User: The target is a lysozyme inhibitor LprI-like N-terminal domain-containing protein from Candidatus Accumulibacter.

Target sequence: MIGINGNALAPMVALIAICWLGIQENAWAANQDCTQAVSSAEMLTCANQRYEAADAELNRIYQQLASQLPQQRRGQLKAAQKAWIVFRDQNAAFVAGAAEGGTQYPILQVSELAEMTEQRTQQLQAHIQ

Starting nanobody, numbered sequentially: QVQLVQSGGGLVQAGGSLRLSCAASVRLFGIQDVGWYRQAPGKQRELVADILSGGYTDYADSGKGRFTISRDNAKNTVYLQMNRLKPEDTAVYYCHALRIGRSGGEAWGQGTQVTVSS

Predicted structure:
């Protein structure tokens, strides 16, 4: 991690920063409540934040891929996405079933939704030119 | 579940125009693909036009240059403006929505008849 040495920082020195060193890193650490989440409510909030971010990125990538495809291939993508949504929801419920009736159930469910959504984004990104 | 309510069909003479509407039960920002399909008697349902949430539109050759799809996010409504209608455009028209992420799924409108007389 070399960015602190300043050669790449010429215009940003106005803020220095305190070594923002990781300015992004430190700012992001200050916003990483989720590295310190210990209660079920905090964990669920963090899982939802992860899922919201994953969902937004999948939607962005889907739009980008779909806009590049001819009509027939867009139809195939749409059909695949419909099937994936059904699988995603059923799989997340299956995974969460290990904690049925407990406070971990929604945390497991949303965490699996987030992970599957991140993976789906990678699958679709592979087809973007 | 998304519900789609259509309006606007009817009988029109060749060369005329109609505007179809499809109102969604959720905000259009959460719907990634909205389209119009049509089905004539004895034929398979076919795409007419669709619009992505980012604004990209696509048209089947049969309506290209005559049909325009648009979104009004404030009214949660998607429109199909059909100009210079031909008897071959006679069909039941269905709007279709796909949400691809959270609370995802497919929804169809109830269908509206468009009849173009010669």
């Amino acid at each position: 991690m070399i960015g602190i040495n300043g050669n790449a920082l010429a215009p940003m020195v106005a803020l220095i920063a305190i070594c923002w060193l990781g300015i992004q890193e430190n700012a992001w650490a200050a916003n990483q409540d989720c590295t310190q989440a210990v209660s079920s409510a905090e964990m669920l909030t963090c899982a939802n934040q992860r899922y919201e971010a994953a969902d937004a990125e999948l939607n962005r990538i889907y739009q980008q891929l779909a806009s590049q495809l001819p009509q027939q291939r867009r139809g195939q993508l749409k059909a695949a996405q419909k099937a994936w949504i059904v699988f995603r929801d059923q799989n997340a419920a299956f995974v969460a079933g290990a904690a049925e009736g407990g406070t971990q159930y929604p945390i497991l469910q949303v965490s699996e939704l987030a992970e599957m959504t991140e993976q789906r984004t990678q699958q679709l990104q592979a087809h973007i030119q | 579940q998304v519900q789609l309510v259509q309006s606007g069909g009817g009988l029109v003479q060749a060369g005329g125009s109609l505007r179809l509407s499809c109102a969604a039960s959720v905000r259009l920002f959460g719907i990634q693909d909205v389209g119009w399909y049509r089905q004539a008697p004895g034929k398979q349902r076919e795409l007419v036009a669709d619009i992505l949430s980012g604004g990209y539109t696509d048209y089947a050759d049969s309506g290209k240059g005559r049909f325009t799809i648009s979104r009004d996010n404030a009214k949660n409504t998607v429109y199909l403006q059909m100009n210079r209608l031909k008897p071959e455009d006679t069909a039941v028209y269905y709007c279709h929505a796909l949400r691809i992420g959270r609370s995802g799924g497919e929804a169809w409108g109830q269908g509206t008849q468009v009849t173009v007389s010669s």

Reply: All structures and binding effects discussed here are computed predictions rather than measurements.

User: Does p.Arg99Trp + p.Ile100Phe make the binder stick better?

Reply: Yes, predicted binding improves, and this becomes the working design. Like isoleucine, binder Phe100 lies against target Tyr62 and Gln81, but it trades Asn59 for Leu58 and adds a backbone hydrogen bond to Arg88. The ring plausibly suits these partly nonpolar neighbors. Binder position 99 only grazes target Ile85 either way, though neither substitution is tested alone.

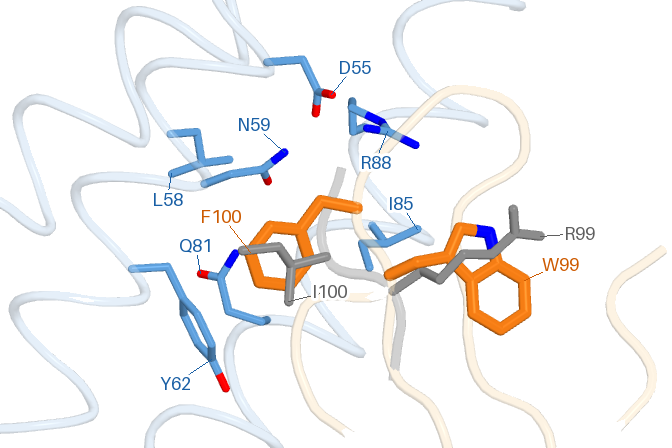
p.Ile100Phe and p.Arg99Trp near target Leu58, Tyr62 and Ile85, with old side chains gray, new ones orange and target residues blue. The close-ups each come from a single predicted structure, whose polar contacts are dashed; the text goes by what most predictions agree on, which may be fewer bonds.

User: Is p.Ser53Leu + p.Arg102Pro predicted to be the better binder?

Reply: No, it is predicted worse. Binder Ser53's hydrogen bonds to target Gln63 disappear. Binder Pro102 still touches target Tyr51, but loses arginine's hydrogen bonds to Asn48 and Tyr51 and its salt bridge to Glu52. Shedding both polar attachments together may be the cost.

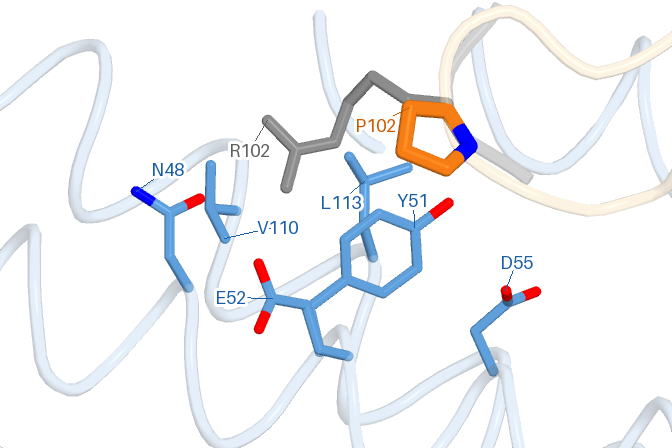
p.Arg102Pro near target Asn48, Tyr51 and Glu52.

User: Which binds more tightly, p.Gly54Asp + p.Gly105Lys or the working design?

Reply: The working design, by a wide predicted margin. Binder Gly54 has a backbone hydrogen bond to target Gln63, while binder Gly105 skims target Ile85. The variant cannot be placed reliably, so contacts offer no explanation.

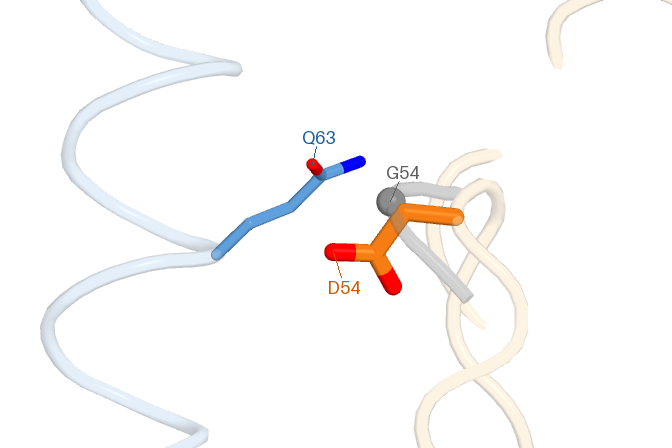
p.Gly54Asp near target Gln63.

User: Any binding penalty from p.Tyr56Leu + p.Gly101Tyr?

Reply: None is predicted, and no bonus either, so the working design stays. Binder position 56 switches from target Ser67 to Arg74. Binder Tyr101 exchanges glycine's backbone bond to target Arg88 for contact with Tyr51, Glu52 and Asp55. The added packing may offset the losses, which include binder Asp50's salt bridge to target Arg74.

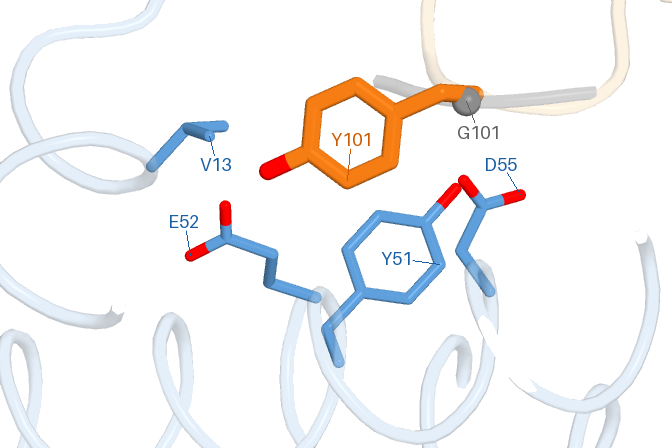
p.Gly101Tyr near target Tyr51, Glu52 and Asp55, with the old binder laid onto the new pose.

User: With p.Asp33Ile + p.Gly54Ala + p.Ser103Gly, would binding suffer?

Reply: Yes, it is expected to. Binder Ile33 touches target Tyr62 and Lys78 without aspartate's respective hydrogen bond and salt bridge. Binder Ala54 keeps the backbone bond to target Gln63 and adds packing, while Gly103 loses a faint contact with target Arg88. The responsible substitution is unclear.

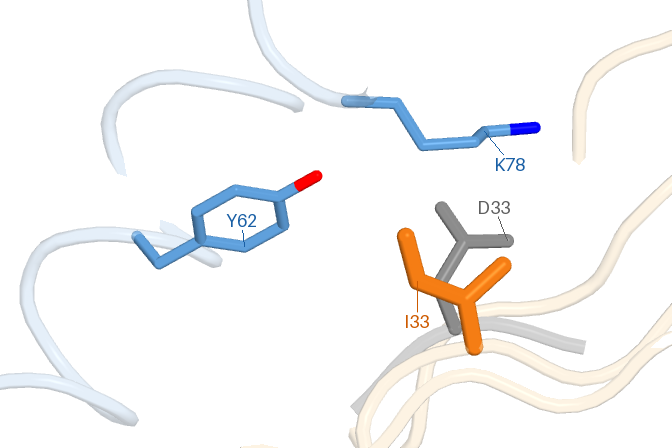
p.Asp33Ile near target Tyr62 and Lys78.

User: I need a binder at least as good as the working design. Does p.Leu52Trp + p.Gly105Leu clear that bar?

Reply: Yes, it roughly matches it in prediction, without replacing it. Binder Trp52 keeps target Ala66 and swaps Gln63 and Ser67 for Tyr62, Arg74 and Lys78. Binder Leu105 settles against target Lys82 and Ile85. There seems to be room for bulk, but binder Gln32, Asp33 and Leu47 each lose a contact.

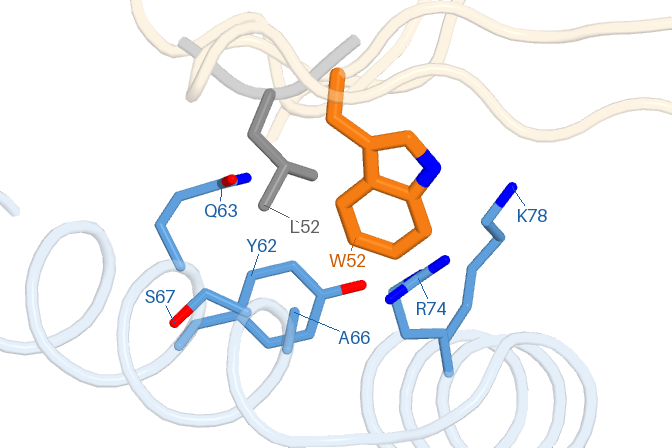
p.Leu52Trp near target Tyr62, Ala66, Arg74 and Lys78.

User: Does p.Gly54Tyr + p.Gly101Tyr + p.Arg102Met improve binding?

Reply: No, predicted binding is far worse. Binder Tyr54 loses the backbone bond to target Gln63, and Met102 replaces arginine's contacts with a backbone bond to target Arg88. Binder Tyr101 again meets target Tyr51, Glu52 and Asp55. It was tolerated before, so suspicion falls on the other substitutions or the combination.

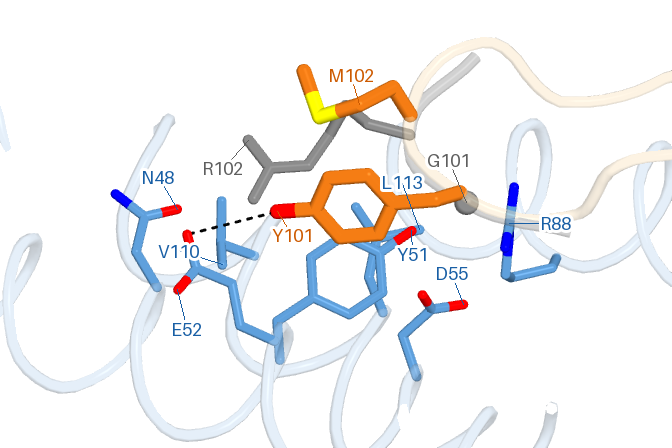
p.Arg102Met and p.Gly101Tyr near target Tyr51, Glu52 and Arg88.

User: Is p.Leu52Thr + p.Ser53Ala predicted to bind better?

Reply: No, far worse. Binder Leu52 covers target Gln63, Ala66 and Ser67, whereas the shorter threonine hardly reaches Gln63. Binder Ala53 touches that glutamine without serine's hydrogen bonds. Salt bridges to target Arg74 and Lys78 also go, suggesting that shrinking both residues loosens the surrounding interface.

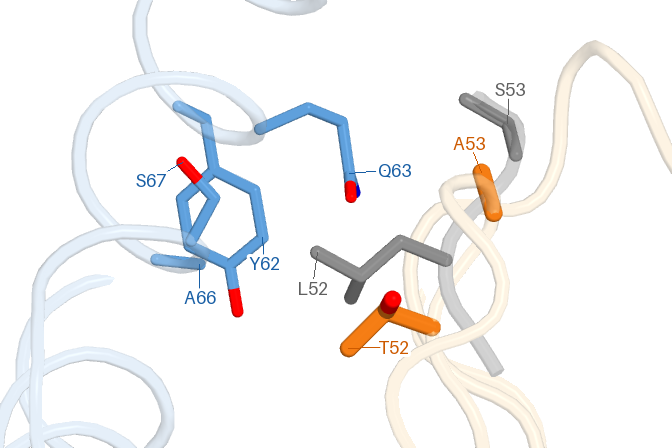
p.Leu52Thr and p.Ser53Ala near target Gln63, Ala66 and Ser67.

User: Compare p.Ser53Thr + p.Phe100Ile + p.Gly104Lys with the working design: which binds more tightly?

Reply: The working design is predicted far tighter, and the variant finds no dependable placement. It removes the binder's ring from target Leu58 and Tyr62, alters the serine bonded to Gln63, and puts lysine near the like-charged target Arg88. Any of these could contribute.

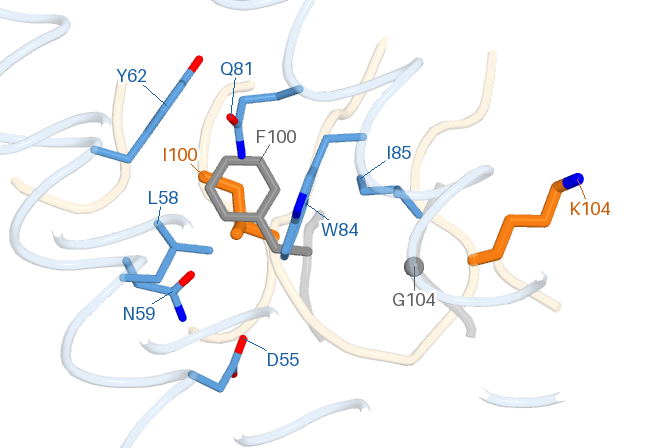
p.Phe100Ile and p.Gly104Lys near target Leu58, Tyr62 and Ile85, with the variant laid onto the earlier pose.

User: Is there a penalty for p.Gly54Pro + p.Asp58Glu + p.Phe100Arg?

Reply: Yes, a large predicted one, with no trustworthy binding geometry. Proline constrains the binder's backbone beside target Gln63, glutamate lengthens the side chain bonded to target Gln71 and Arg74, and arginine brings charge toward target Leu58. Their effects cannot be separated.

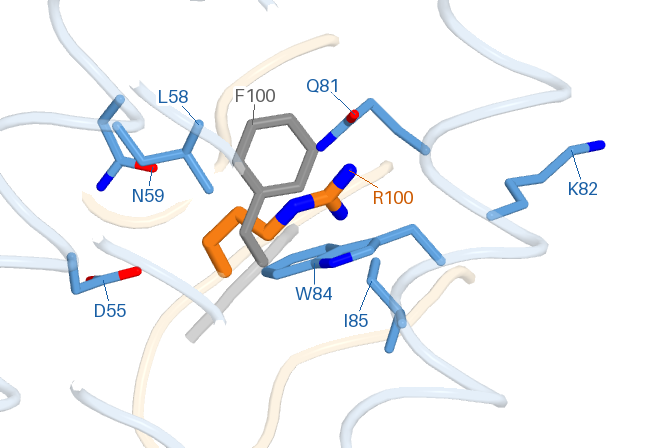
p.Phe100Arg near target Asp55, Leu58 and Gln81, with the variant laid onto the earlier pose.

User: Would binding suffer with p.Gln32Arg + p.Gly105Ser?

Reply: Yes, severely, according to the prediction, and the variant's placement is uncertain. Binder Gln32 nestles against target Asn59 and Tyr62 and hydrogen-bonds to Gln63, where a longer arginine may fit poorly. Binder position 105 accepted leucine earlier, though that does not clear serine.

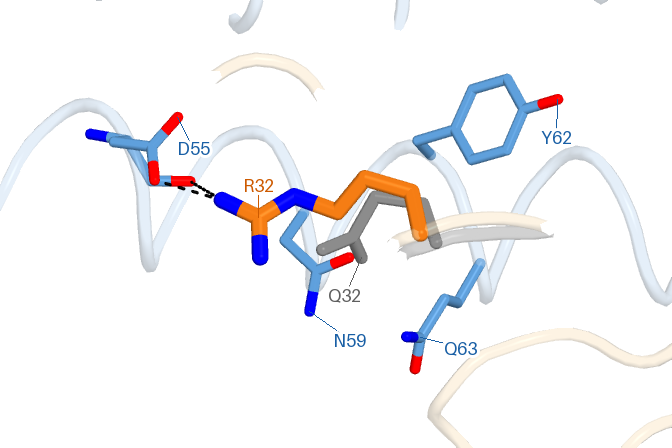
p.Gln32Arg near target Asn59, Tyr62 and Gln63.

User: Does p.Asp33Val + p.Ser53Ala + p.Arg102Ile at least match the working design?

Reply: No, it is predicted to fall far short. Binder Val33 touches target Tyr62 but loses Lys78, Ala53 keeps only a backbone bond to target Gln63, and Ile102 retains only packing with target Tyr51. These side chains apparently offer little in return for the polar bonds removed.

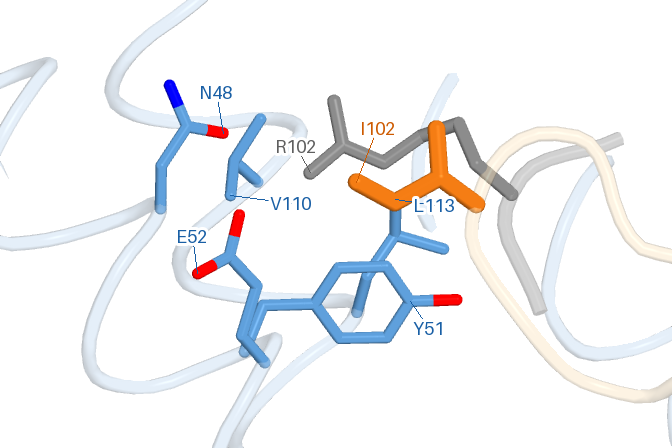
p.Arg102Ile near target Asn48, Tyr51 and Glu52.

User: Does p.Leu98Phe + p.Arg102Gly strengthen binding?

Reply: No, modelled binding weakens. Binder Phe98 adds target Gln81 and Ile85 to leucine's contacts with Lys78 and Lys82. Binder Gly102 makes only backbone bonds, to target Tyr51 and Arg88, and binder Leu52 leaves target Ala66 and Ser67. Those losses may outweigh the ring's wider reach.

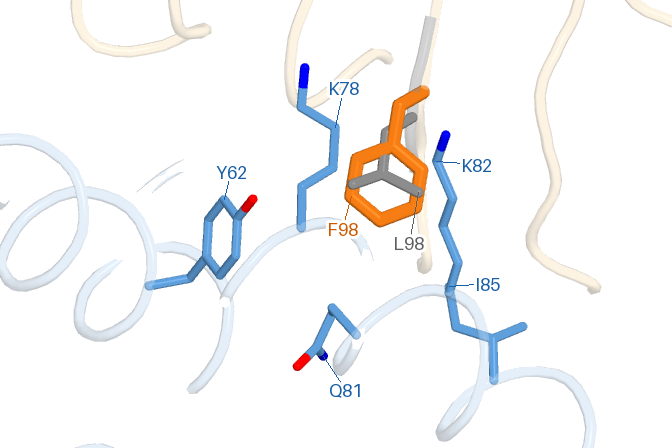
p.Leu98Phe near target Lys78, Gln81, Lys82 and Ile85.

User: Is p.Arg102Ser + p.Gly104Ser predicted to be the better binder?

Reply: No, it is predicted far worse. Serine removes the binder's long side chain beside target Tyr51 and Glu52, and replaces a flexible glycine near target Ile85 and Arg88. Without a credible modelled complex, the cause stays open.

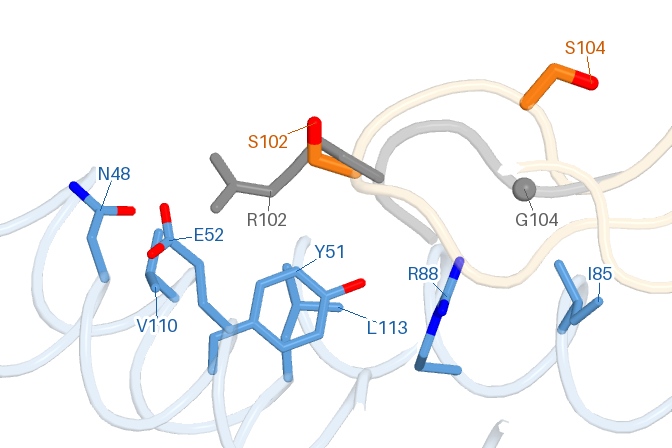
p.Arg102Ser and p.Gly104Ser near target Tyr51, Glu52 and Arg88.

User: Which binds more tightly, p.Asp33Ile + p.Ser53Leu or the working design?

Reply: The variant is predicted tighter and becomes the working design. Binder Ile33 rests against target Tyr62 and Lys78, and Leu53 against target Gln63, both replacing polar bonds with packing. Binder Gln32 gains hydrogen bonds to target Asn59's side chain and backbone, which may compensate. Both substitutions appeared in weaker variants, so their partners evidently matter.

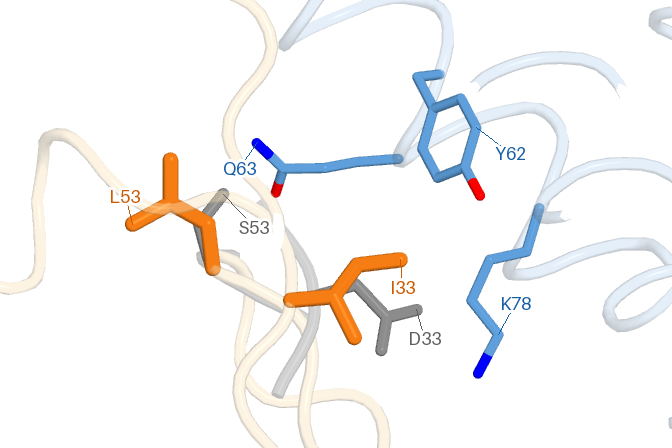
p.Asp33Ile and p.Ser53Leu near target Tyr62, Gln63 and Lys78.

User: Any penalty from p.Gly54Ala + p.Arg102Pro?

Reply: Yes, a large one is predicted. Binder Ala54 keeps the backbone bond to target Gln63, while Pro102 retains only contact with target Tyr51. The binder shifts, losing Gln32's bonds to target Asn59 and Tyr56's bond to target Arg74. Every variant replacing binder Gly54 has fared worse, hinting that this loop needs glycine's backbone freedom.

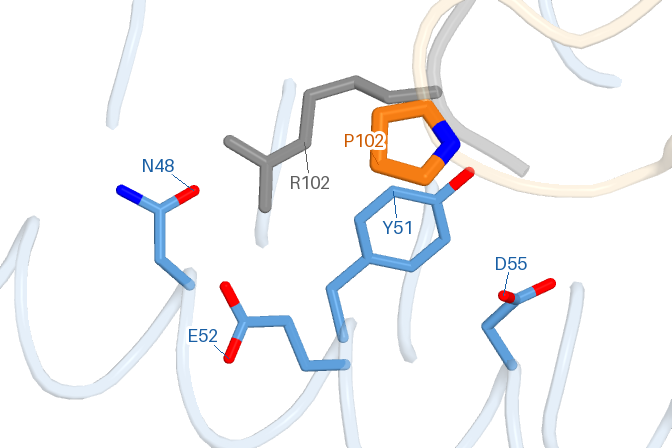
p.Arg102Pro near target Tyr51, Glu52 and Asp55.

User: If p.Tyr56Val + p.Arg102Pro + p.Ser103Gly were made, would binding suffer?

Reply: No, predicted binding actually improves, making this the working design. Binder Val56 still contacts target Ser67 and Arg74, without tyrosine's hydrogen bond. Binder Pro102 again keeps only target Tyr51, and position 103 has no stable contact before or after. The contacts do not explain the gain. Proline beside glycine may favor a useful loop shape, and arginine's salt bridge is dispensable in this combination.

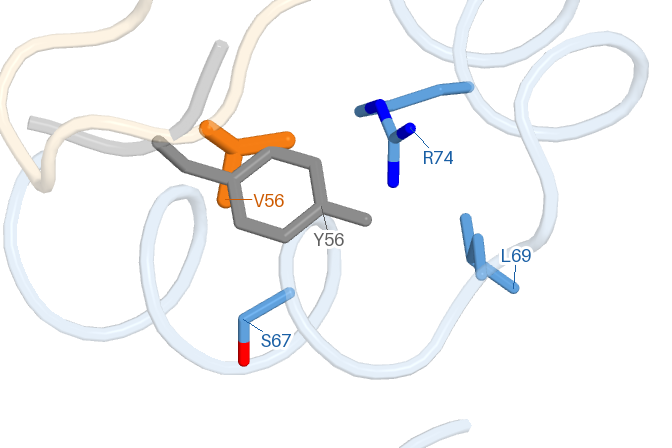
p.Tyr56Val near target Ser67 and Arg74.

User: Is p.Gly101Thr + p.Gly104Leu at least as good as the working design?

Reply: No, it falls short in prediction. Binder Thr101 replaces glycine's backbone bonds to target Asp55 and Arg88 with side-chain bonds to Asp55 and Asn59, and Leu104 leans on target Lys82 and Ile85. However, binder Gln32 loses its bonds to target Asn59, and Ile33 leaves target Tyr62, which may cost more than the new contacts return.

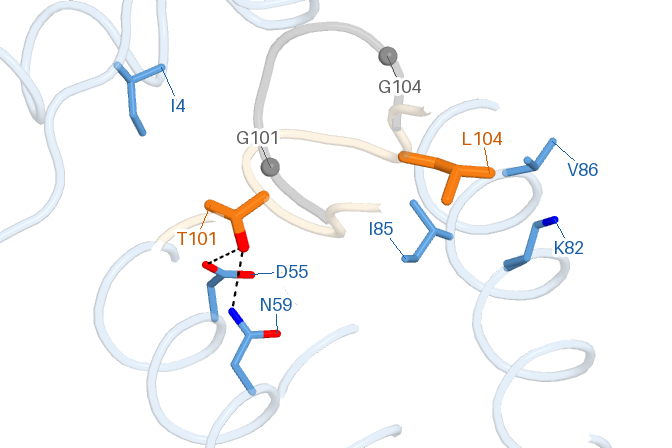
p.Gly101Thr and p.Gly104Leu near target Asp55, Asn59 and Ile85, with the old binder laid onto the new pose.

User: Which design is best overall, and what does this target want?

Reply: The best carries p.Asp33Ile + p.Ser53Leu + p.Tyr56Val + p.Arg99Trp + p.Ile100Phe + p.Arg102Pro + p.Ser103Gly. It is predicted to bind far better than the start, with a confidently modelled interface.

Final sequence: QVQLVQSGGGLVQAGGSLRLSCAASVRLFGIQIVGWYRQAPGKQRELVADILLGGVTDYADSGKGRFTISRDNAKNTVYLQMNRLKPEDTAVYYCHALWFGPGGGEAWGQGTQVTVSS

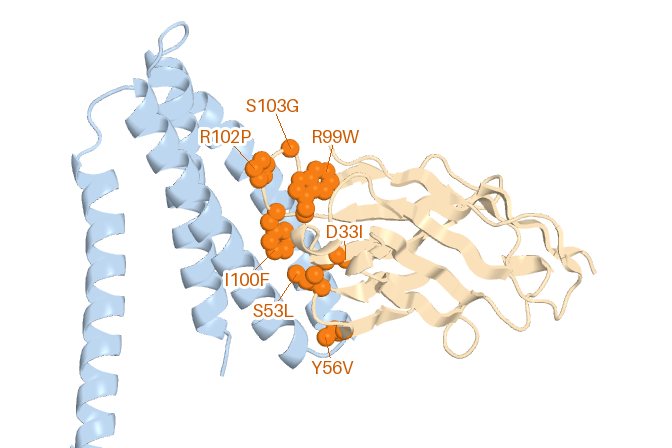
The final complex, with the target pale blue, the binder pale orange and side chains differing from the start as orange spheres.

The predictions favor nonpolar packing against the target's helices: an aromatic ring at binder 100 against target Leu58, Tyr62 and Gln81, with binder Ile33 and Leu98 around target Lys78. Binder Val56 suffices beside target Ser67 and Arg74, and Pro102 suits target Tyr51 in the combination that includes Gly103.

They also favor acidic partners for the target's positive charges, with binder Asp50, Asp58 and Glu106 meeting target Lys78, Arg74 and Lys82 respectively. Hydrogen bonds run from binder Gln32 to target Asn59, Tyr37 to target Lys78, and the Gly101 backbone to target Asp55 and Arg88.

The predictions argue against replacing binder Gly54, Gly104, Gln32 or Phe100, or shrinking Leu52 and Ser53 together. Every variant combines substitutions, so these preferences are inferences, and added contacts alone do not guarantee better predicted binding.